# Side-chain changes in a minibinder against a DUF2017 domain-containing protein

The surface that the binder covered on its target, a DUF2017 domain-containing protein, was mostly helical. It mixed leucines and other nonpolar side chains with arginines and acidic residues, and included a proline-containing loop. The starting binder had 64 residues in four helices.

Target sequence: MTSDRITVTISAIEEHHLAMLLDDFIELIGESRNGEDPAVDRLTPNPYPDDPDAAADFAGSTRKDLLDRRLADARRMRAALEEVSAPTAGLTDAEAVRTRDLSITLGDLESWLRTVTALRLVIADRLGITTDQHAMSDRRHDVYDWLGYRLELLIQAADEAESGA

Starting binder sequence: ESLREKIFKFFFKKGDKKRFKKFVKYLFSQLPEEDREVFFRYVRRVSDSDDEESFDISLFLILV

A model of the two together, with the target as the first chain:
Amino acid sequence: MTSDRITVTISAIEEHHLAMLLDDFIELIGESRNGEDPAVDRLTPNPYPDDPDAAADFAGSTRKDLLDRRLADARRMRAALEEVSAPTAGLTDAEAVRTRDLSITLGDLESWLRTVTALRLVIADRLGITTDQHAMSDRRHDVYDWLGYRLELLIQAADEAESGA
Amino acid sequence: ESLREKIFKFFFKKGDKKRFKKFVKYLFSQLPEEDREVFFRYVRRVSDSDDEESFDISLFLILV
Repeated sequence: MTSDRITVTISAIEEHHLAMLLDDFIELIGESRNGEDPAVDRLTPNPYPDDPDAAADFAGSTRKDLLDRRLADARRMRAALEEVSAPTAGLTDAEAVRTRDLSITLGDLESWLRTVTALRLVIADRLGITTDQHAMSDRRHDVYDWLGYRLELLIQAADEAESGA
Repeated sequence: ESLREKIFKFFFKKGDKKRFKKFVKYLFSQLPEEDREVFFRYVRRVSDSDDEESFDISLFLILV
């Protein structure tokens, strides 16, 4: 039986950390509509670097909509996760590693792919990582790498759903 | 008017296809290297055509 749903397996500790990152991202986008954060500016790129009038026209037409779409995507992803209101201090080791399956639609997949990548772009900007990837010497890169792993798992789960049965 | 319609109007109805291709290439190049492969696989999943313009349009739509 073919399904349009994608199964995402996630541990309690991963789900908690992802929810916290999403809450921070939603706050960042909401606060930065005034355009004062370089990481947020990276999410609204300029296709007219050599034409200031066209650049202003493009930004004036699209910037709010681009950021609103990022916000809507993040909120949709956040809503799929369980309510999380505290740090992980109350989880035992056994509770933290317990997994559950999330079922998301193929329509949700696009929102999740854009959101996880946007998180990675914001984290990369704040850590000084470029798209060319310089040597990383900071252990804070672990969250960045973890999100890259989760992104790969998303597309693998979509490929498995397509093959069906 | 949706965001996708505004973007399409900026680049296609005004005949600015070379700028569109350059912009999509730039957006894709801004992704982390490992993420580029994921988005390439996604676009192949949703695209019905192998031609470069159709692929670029699909890639643009997921990137913005």

The binder's first two helices lay against the target between Arg42 and Arg69. Its third helix ran across the target's Leu113, Leu151 and Ile155, and its fourth reached the target's Glu110 and Arg70. All structures and outcomes described here were computed by a predictive model rather than measured, and real binding may differ. Each design was built from, and compared with, the best one up to that point, called the working design.

## 1. L3I, F10Y and R19P

In the starting binder, L3I, F10Y and R19P together seemed favorable to predicted binding. In helix 1, Ile3 stayed against the target's Thr62, Asp65 and Leu66 but left Arg69, while Tyr10 kept only the target's aromatic Tyr48 and Phe58 as partners. In helix 2, Pro19 gave up the arginine's contacts, including a salt bridge to the target's Asp50, and the unchanged Tyr26 gained a hydrogen bond to the target backbone at Asn46. Helix 2 may have settled better against the loop, although no single change could be credited. All three entered the working design.

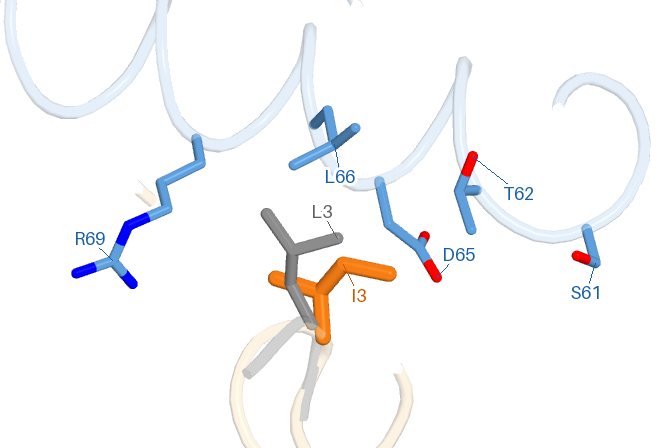
L3I is shown beside the target's Thr62, Asp65, Leu66 and Arg69, with the old side chain gray, the new one orange and target residues blue. In every panel, a dashed line is a polar contact in that particular model; only those that persist from model to model count as bonds in the text.

## 2. Y26T and L61W

Relative to the working design, Y26T and L61W made the modelled interaction neither stronger nor weaker. The shorter Thr26 still reached the target's Pro45 but lost Asn46, and Trp61 in helix 4 only grazed the target's Arg114, as leucine had. New contacts from the binder's Pro19 and Lys22 to the target loop may have compensated. Neither change was kept.

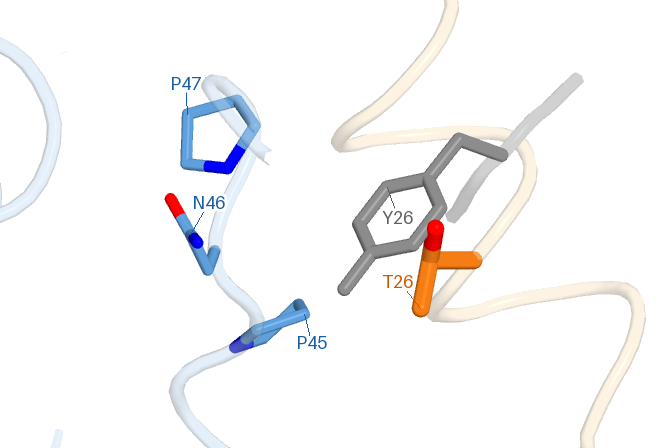
Y26T is shown with the target's Pro45, Asn46 and Pro47.

## 3. K6L, Y26F and R41Q

With K6L, Y26F and R41Q present, the binder's hold was predicted to loosen greatly. Leu6 and Phe26 lacked the polar groups that had bonded to the target backbone at Ser61 and Asn46. In helix 3, neutral Gln41 lost the arginine's salt bridges to the target's Glu152 and Asp159. Losing polar links on three helices at once probably accounted for the decline.

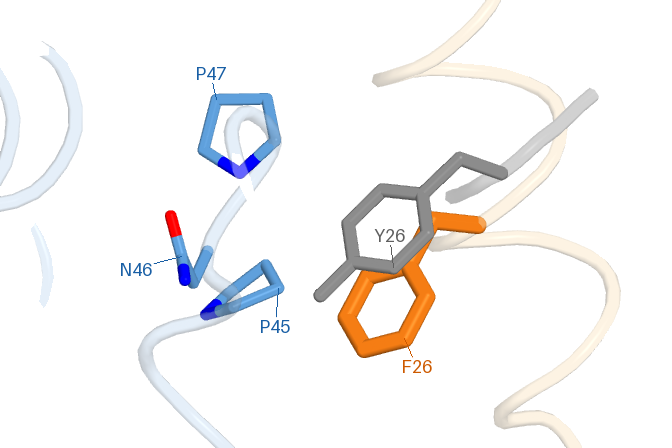
Y26F is shown with the target's Pro45, Asn46 and Pro47.

## 4. R4K, D35E and F39Y

When introduced together, R4K, D35E and F39Y severely impaired computed binding. In helix 3, Asp35 had bonded to the target's Thr117 and Arg120, and the longer Glu35 did neither despite its identical charge. Tyr39 bonded to the target's Thr117 instead and traded Leu113 for Leu151, while Lys4 lost contact with the target's Arg69. The result suggested that even conservative changes could upset the fit.

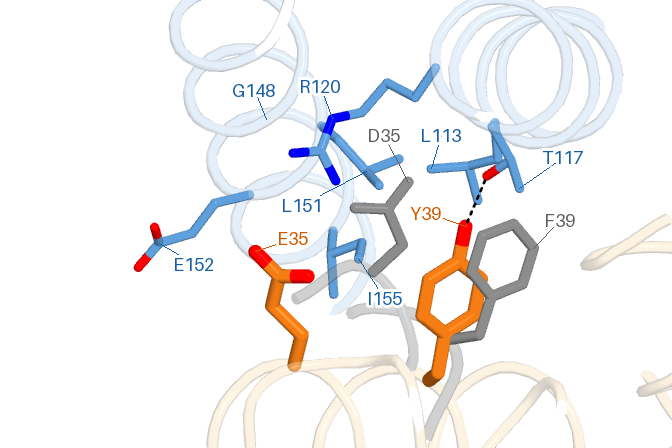
F39Y and D35E are shown among the target's Leu113, Thr117, Arg120 and Leu151.

## 5. D35T, R41P and Y42G

What D35T, R41P and Y42G did was reduce predicted binding drastically. The binder could not be placed reliably, so its new contacts were unknown. The changes removed two salt-bridging side chains and the Tyr42 ring, which had rested among the target's Leu109, Leu113 and Ile155. Proline and glycine also tend to destabilize helices and may have disrupted helix 3.

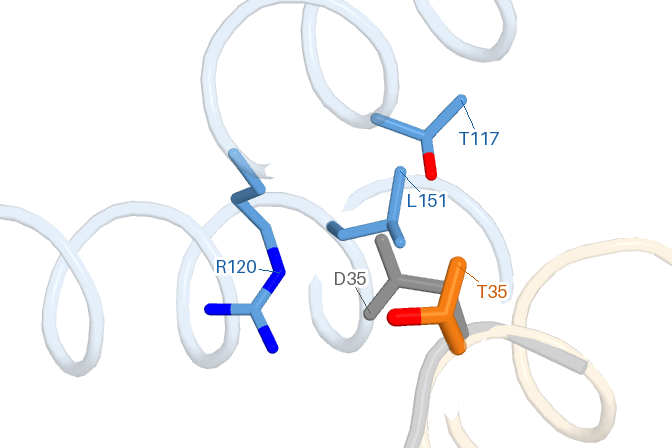
D35T is laid onto the working design's pose beside the target's Thr117, Arg120 and Leu151.

## 6. R4N, L31K and L61Y

Set against the working design, R4N, L31K and L61Y came out weaker in the prediction. Asn4 and the backbone of Tyr61 formed hydrogen bonds to the target's Arg69 and Arg114, respectively. However, Lys31, in the loop before helix 3, brought a positive charge near the target's Arg70. That repulsion, with the loss of helix 3 contacts to the target's Thr117 and Leu113, may have outweighed the new bonds.

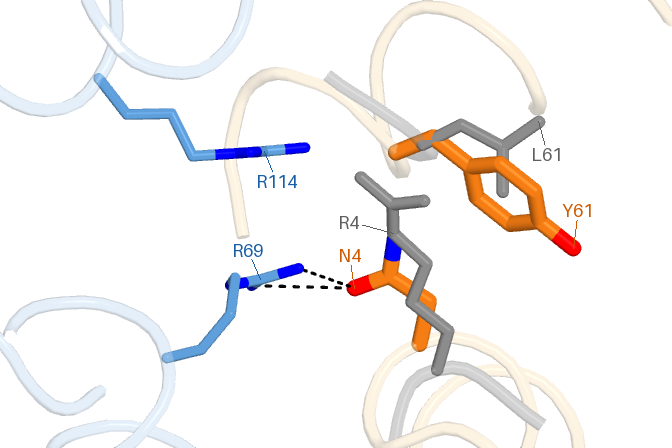
R4N and L61Y are shown with the target's Arg69 and Arg114.

## 7. R4A, E34D and D35L

R4A, E34D and D35L appeared inconsequential for predicted binding. Both salt bridges to the target's Arg120 disappeared, but the binder repositioned, and Leu35 settled against the target's Leu151, Glu152 and Ile155. Ala4 also removed a positive charge from beside two target arginines. Nonpolar contact and reduced repulsion plausibly balanced the losses, and the working design stayed as it was.

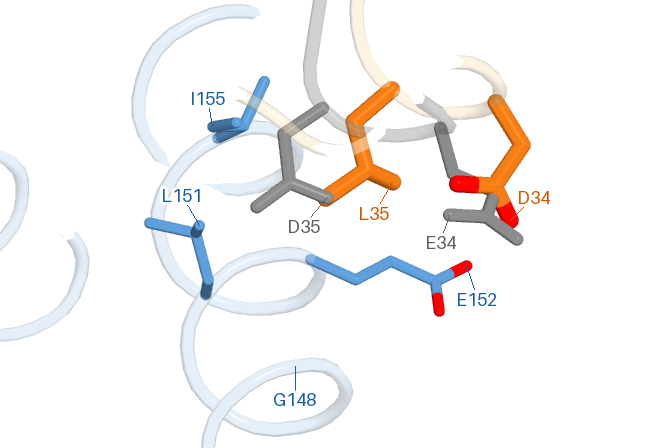
D35L and E34D are shown with the target's Leu151, Glu152 and Ile155, the old binder being laid onto the new pose.

## 8. R45L and L61S

Relative to the working design, R45L and L61S made the modelled interaction stronger. In helix 3, Arg45 had formed salt bridges with the target's Asp159 and Glu162. Leu45 instead lay against both, along with the target's Met1 and Ala158, suggesting that this acidic patch also offered useful nonpolar surface. The binder's Ser61 remained marginal to the interface, though its contribution could not be separated. Both changes were carried forward.

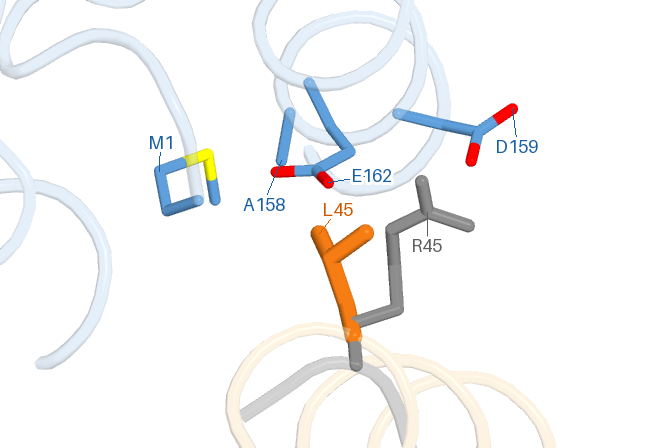
R45L is shown with the target's Met1, Ala158, Asp159 and Glu162.

## 9. I3Y, F39L and I62Y

Once I3Y, F39L and I62Y were present, the expected hold on the target loosened sharply. Tyr3 lost the target's Thr62, and Leu39 failed to maintain the phenylalanine's contacts with the target's Leu113 and Thr117. Tyr62 reached those two residues from helix 4, but apparently could not make up for the losses, which included the hydrogen bond from the binder's Tyr26.

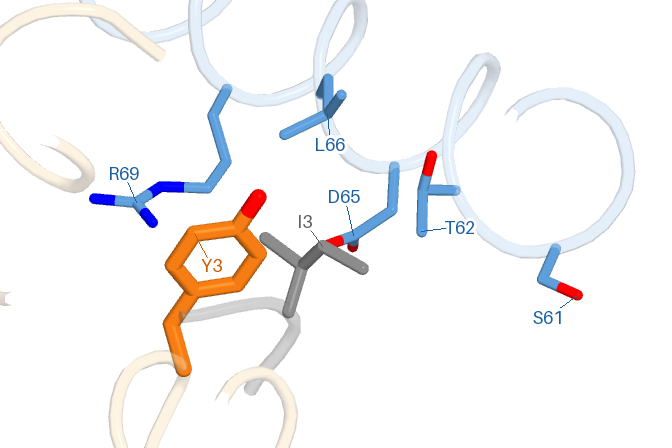
I3Y is shown with the target's Thr62, Asp65, Leu66 and Arg69.

## 10. D16E and Y42F

Introduced into the working design, D16E and Y42F greatly impaired predicted binding. Loop position 16 had no lasting partner on the target before or after. Phe42 kept the tyrosine's neighbors but, lacking a hydroxyl, lost the hydrogen bond to the target's Glu110. Depriving that carboxylate of a partner in largely nonpolar surroundings was a likely cost.

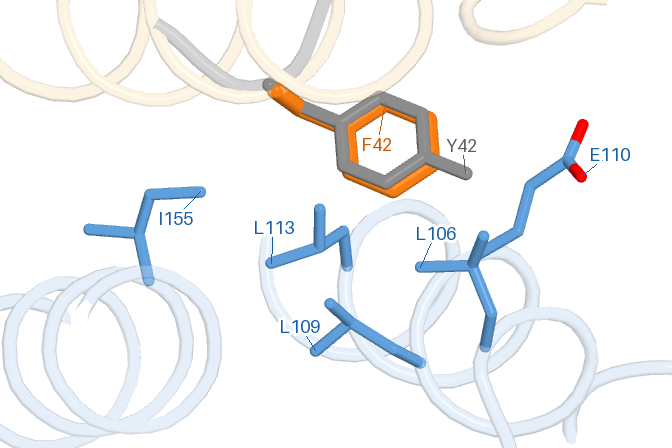
Y42F is shown among the target's Leu106, Leu109, Glu110, Leu113 and Ile155.

## 11. R4S, F39A and Y42F

The net effect of R4S, F39A and Y42F was to reduce computed binding. Ala39 no longer reached the target's Leu113 and Thr117, and Phe42 lost the bond to the target's Glu110 along with contact to Leu106 and Ile155. Ser4 replaced a like-charge encounter with a hydrogen bond to the target's Arg69, which may have softened the decline.

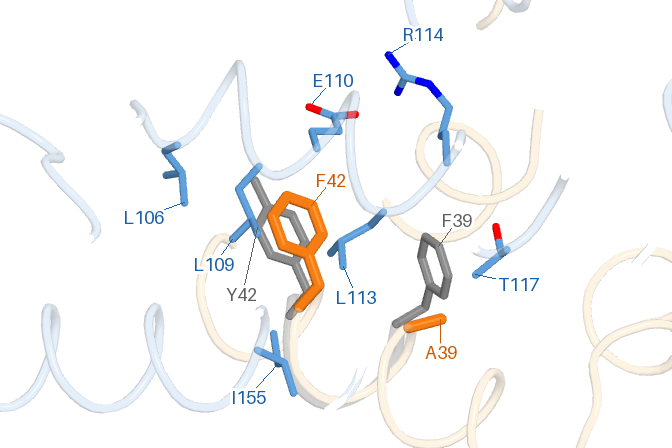
Y42F and F39A are shown with the target's Glu110, Leu113, Thr117 and Ile155.

## 12. F23L, Y26I and L45Y

Compared with the working design, F23L, Y26I and L45Y gave far weaker predicted binding. The two rings of helix 2 had together covered the target's Pro45, Asn46, Pro47 and Phe58, whereas their aliphatic replacements reached only Pro45. Aromatic faces generally sit well against proline, which may explain part of the loss. Tyr45, although larger than leucine, lost the target's Met1 and Asp159.

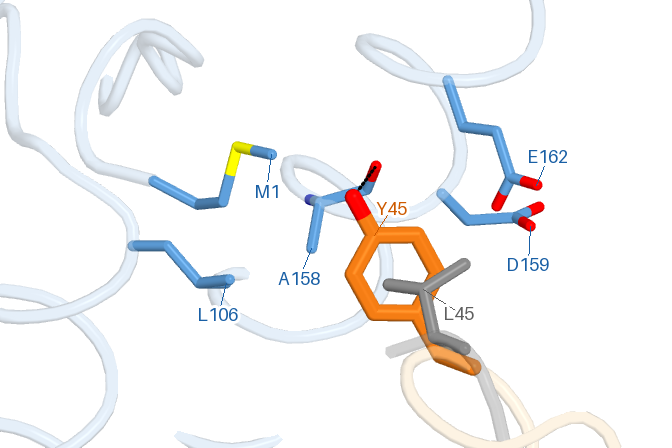
L45Y is shown with the target's Met1, Ala158, Asp159 and Glu162.

## 13. Y42F and V64S

Placed in the working design, Y42F and V64S seemed highly unfavorable to modelled binding. Phe42 again filled its site without bonding to the target's Glu110. At the binder's C-terminus, Ser64 lost the backbone hydrogen bond that valine had made to the target's Arg69. Either loss could have contributed.

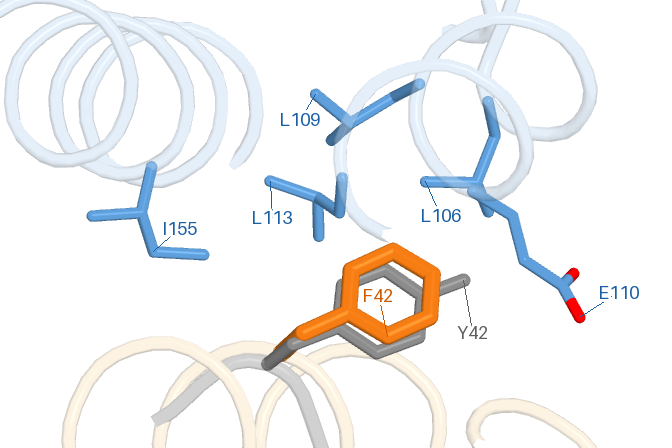
Y42F is shown beside the target's Leu109, Glu110 and Leu113.

## 14. K14R and Y42F

K14R and Y42F made the predicted interaction weaker than that of the working design. Neither lysine nor arginine at loop position 14 engaged the target consistently. The ring at position 42 kept its nonpolar contacts, so the missing bond to the target's Glu110 was again the most plausible cause.

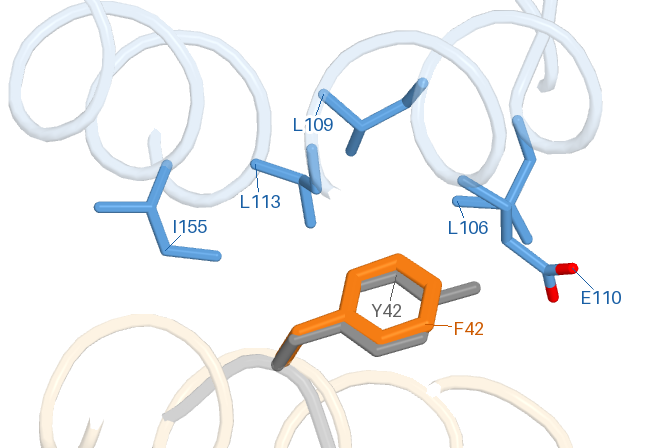
Y42F is shown with the target's Leu106, Glu110 and Ile155.

## 15. D35W, L45Y and V64F

With D35W, L45Y and V64F in place, the binder's hold was expected to loosen drastically. No dependable arrangement of the complex emerged, so new contacts could not explain the result. Three bulkier aromatic side chains may have crowded the interface, and tryptophan could not replace the aspartate's salt bridge to the target's Arg120.

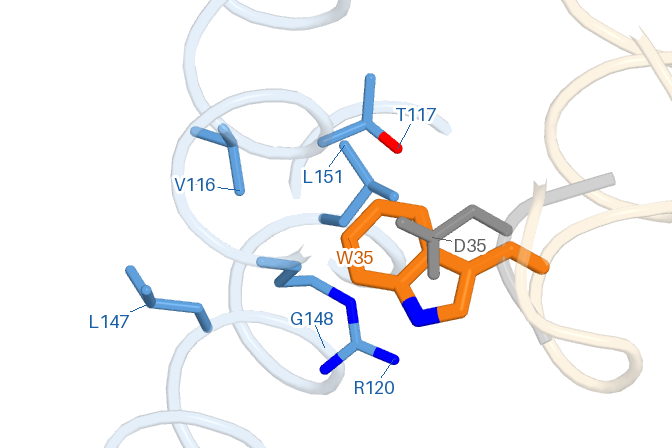
D35W is laid onto the working design's pose near the target's Thr117, Arg120, Leu147 and Leu151.

## 16. Y42F and L63I

When made together, Y42F and L63I strongly impaired predicted binding. Ile63 in helix 4 merely brushed the target's Arg70 and Arg114, where leucine had made no persistent contact. Phe42 lost the target's Leu106 and the bond to Glu110, further supporting a role for the hydroxyl.

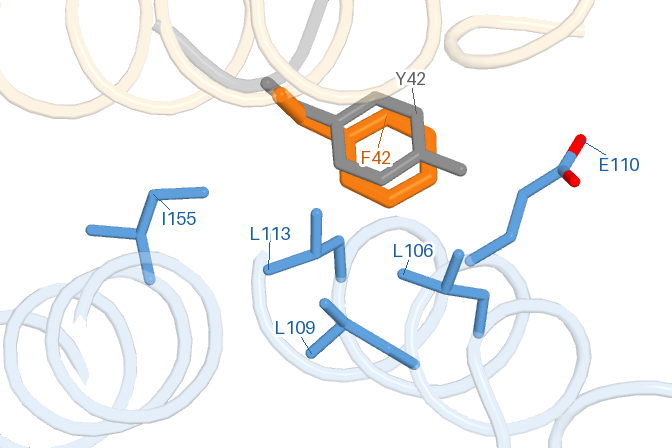
Y42F is shown among the target's Leu106, Glu110 and Leu113.

## 17. I62A and V64S

What I62A and V64S did was greatly reduce modelled binding. Ile62 had rested against the target's Glu110 and Arg114, and the backbone at positions 62 and 64 had bonded to the target's Arg114 and Arg69. These contacts all vanished and the binder moved, suggesting that the branched side chains had helped hold its C-terminal end in place.

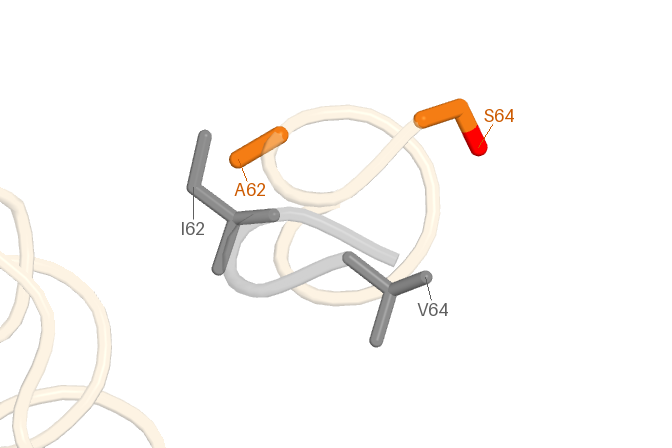
I62A and V64S are shown with the old binder laid onto the new pose and no target residue near enough to draw.

## The final design and what the target favored

Design 8 was the best overall. It carried L3I, F10Y, R19P, R45L and L61S, had a confidently modelled interface, and was predicted to bind far better than the starting binder.

Final binder sequence: ESIREKIFKYFFKKGDKKPFKKFVKYLFSQLPEEDREVFFRYVRLVSDSDDEESFDISLFSILV

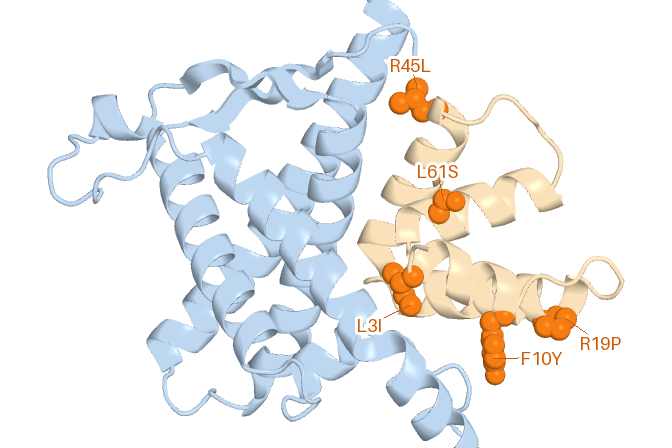
The final complex is shown with the target pale blue, the binder pale orange and the side chains that differ from the start as orange spheres.

The predictions favored an interface centered on helix 3, although grouped changes made every single-position assignment an inference. Tyr42 had the strongest support, with its ring among target leucines and its hydroxyl bonded to the target's Glu110; every design with phenylalanine there fared worse. The preferred helix also carried aromatic Phe39, aliphatic Leu45, and positive Arg41 opposite the target's Glu152. Asp35 suited the target's Thr117 and Arg120, although leucine was tolerated in a repositioned binder.

Elsewhere, the predictions favored Ile3 against the target's Leu66, aromatic residues at binder positions 10, 23 and 26 along the target loop, and branched nonpolar residues at 62 and 64. Position 26 accepted threonine in one combination, and peripheral position 61 accepted both serine and tryptophan. The computed results argued against designs that shrank the nonpolar anchors at 23, 39 or 62, put large rings at 35 or 45, placed lysine near the target's Arg70, or introduced proline and glycine into helix 3.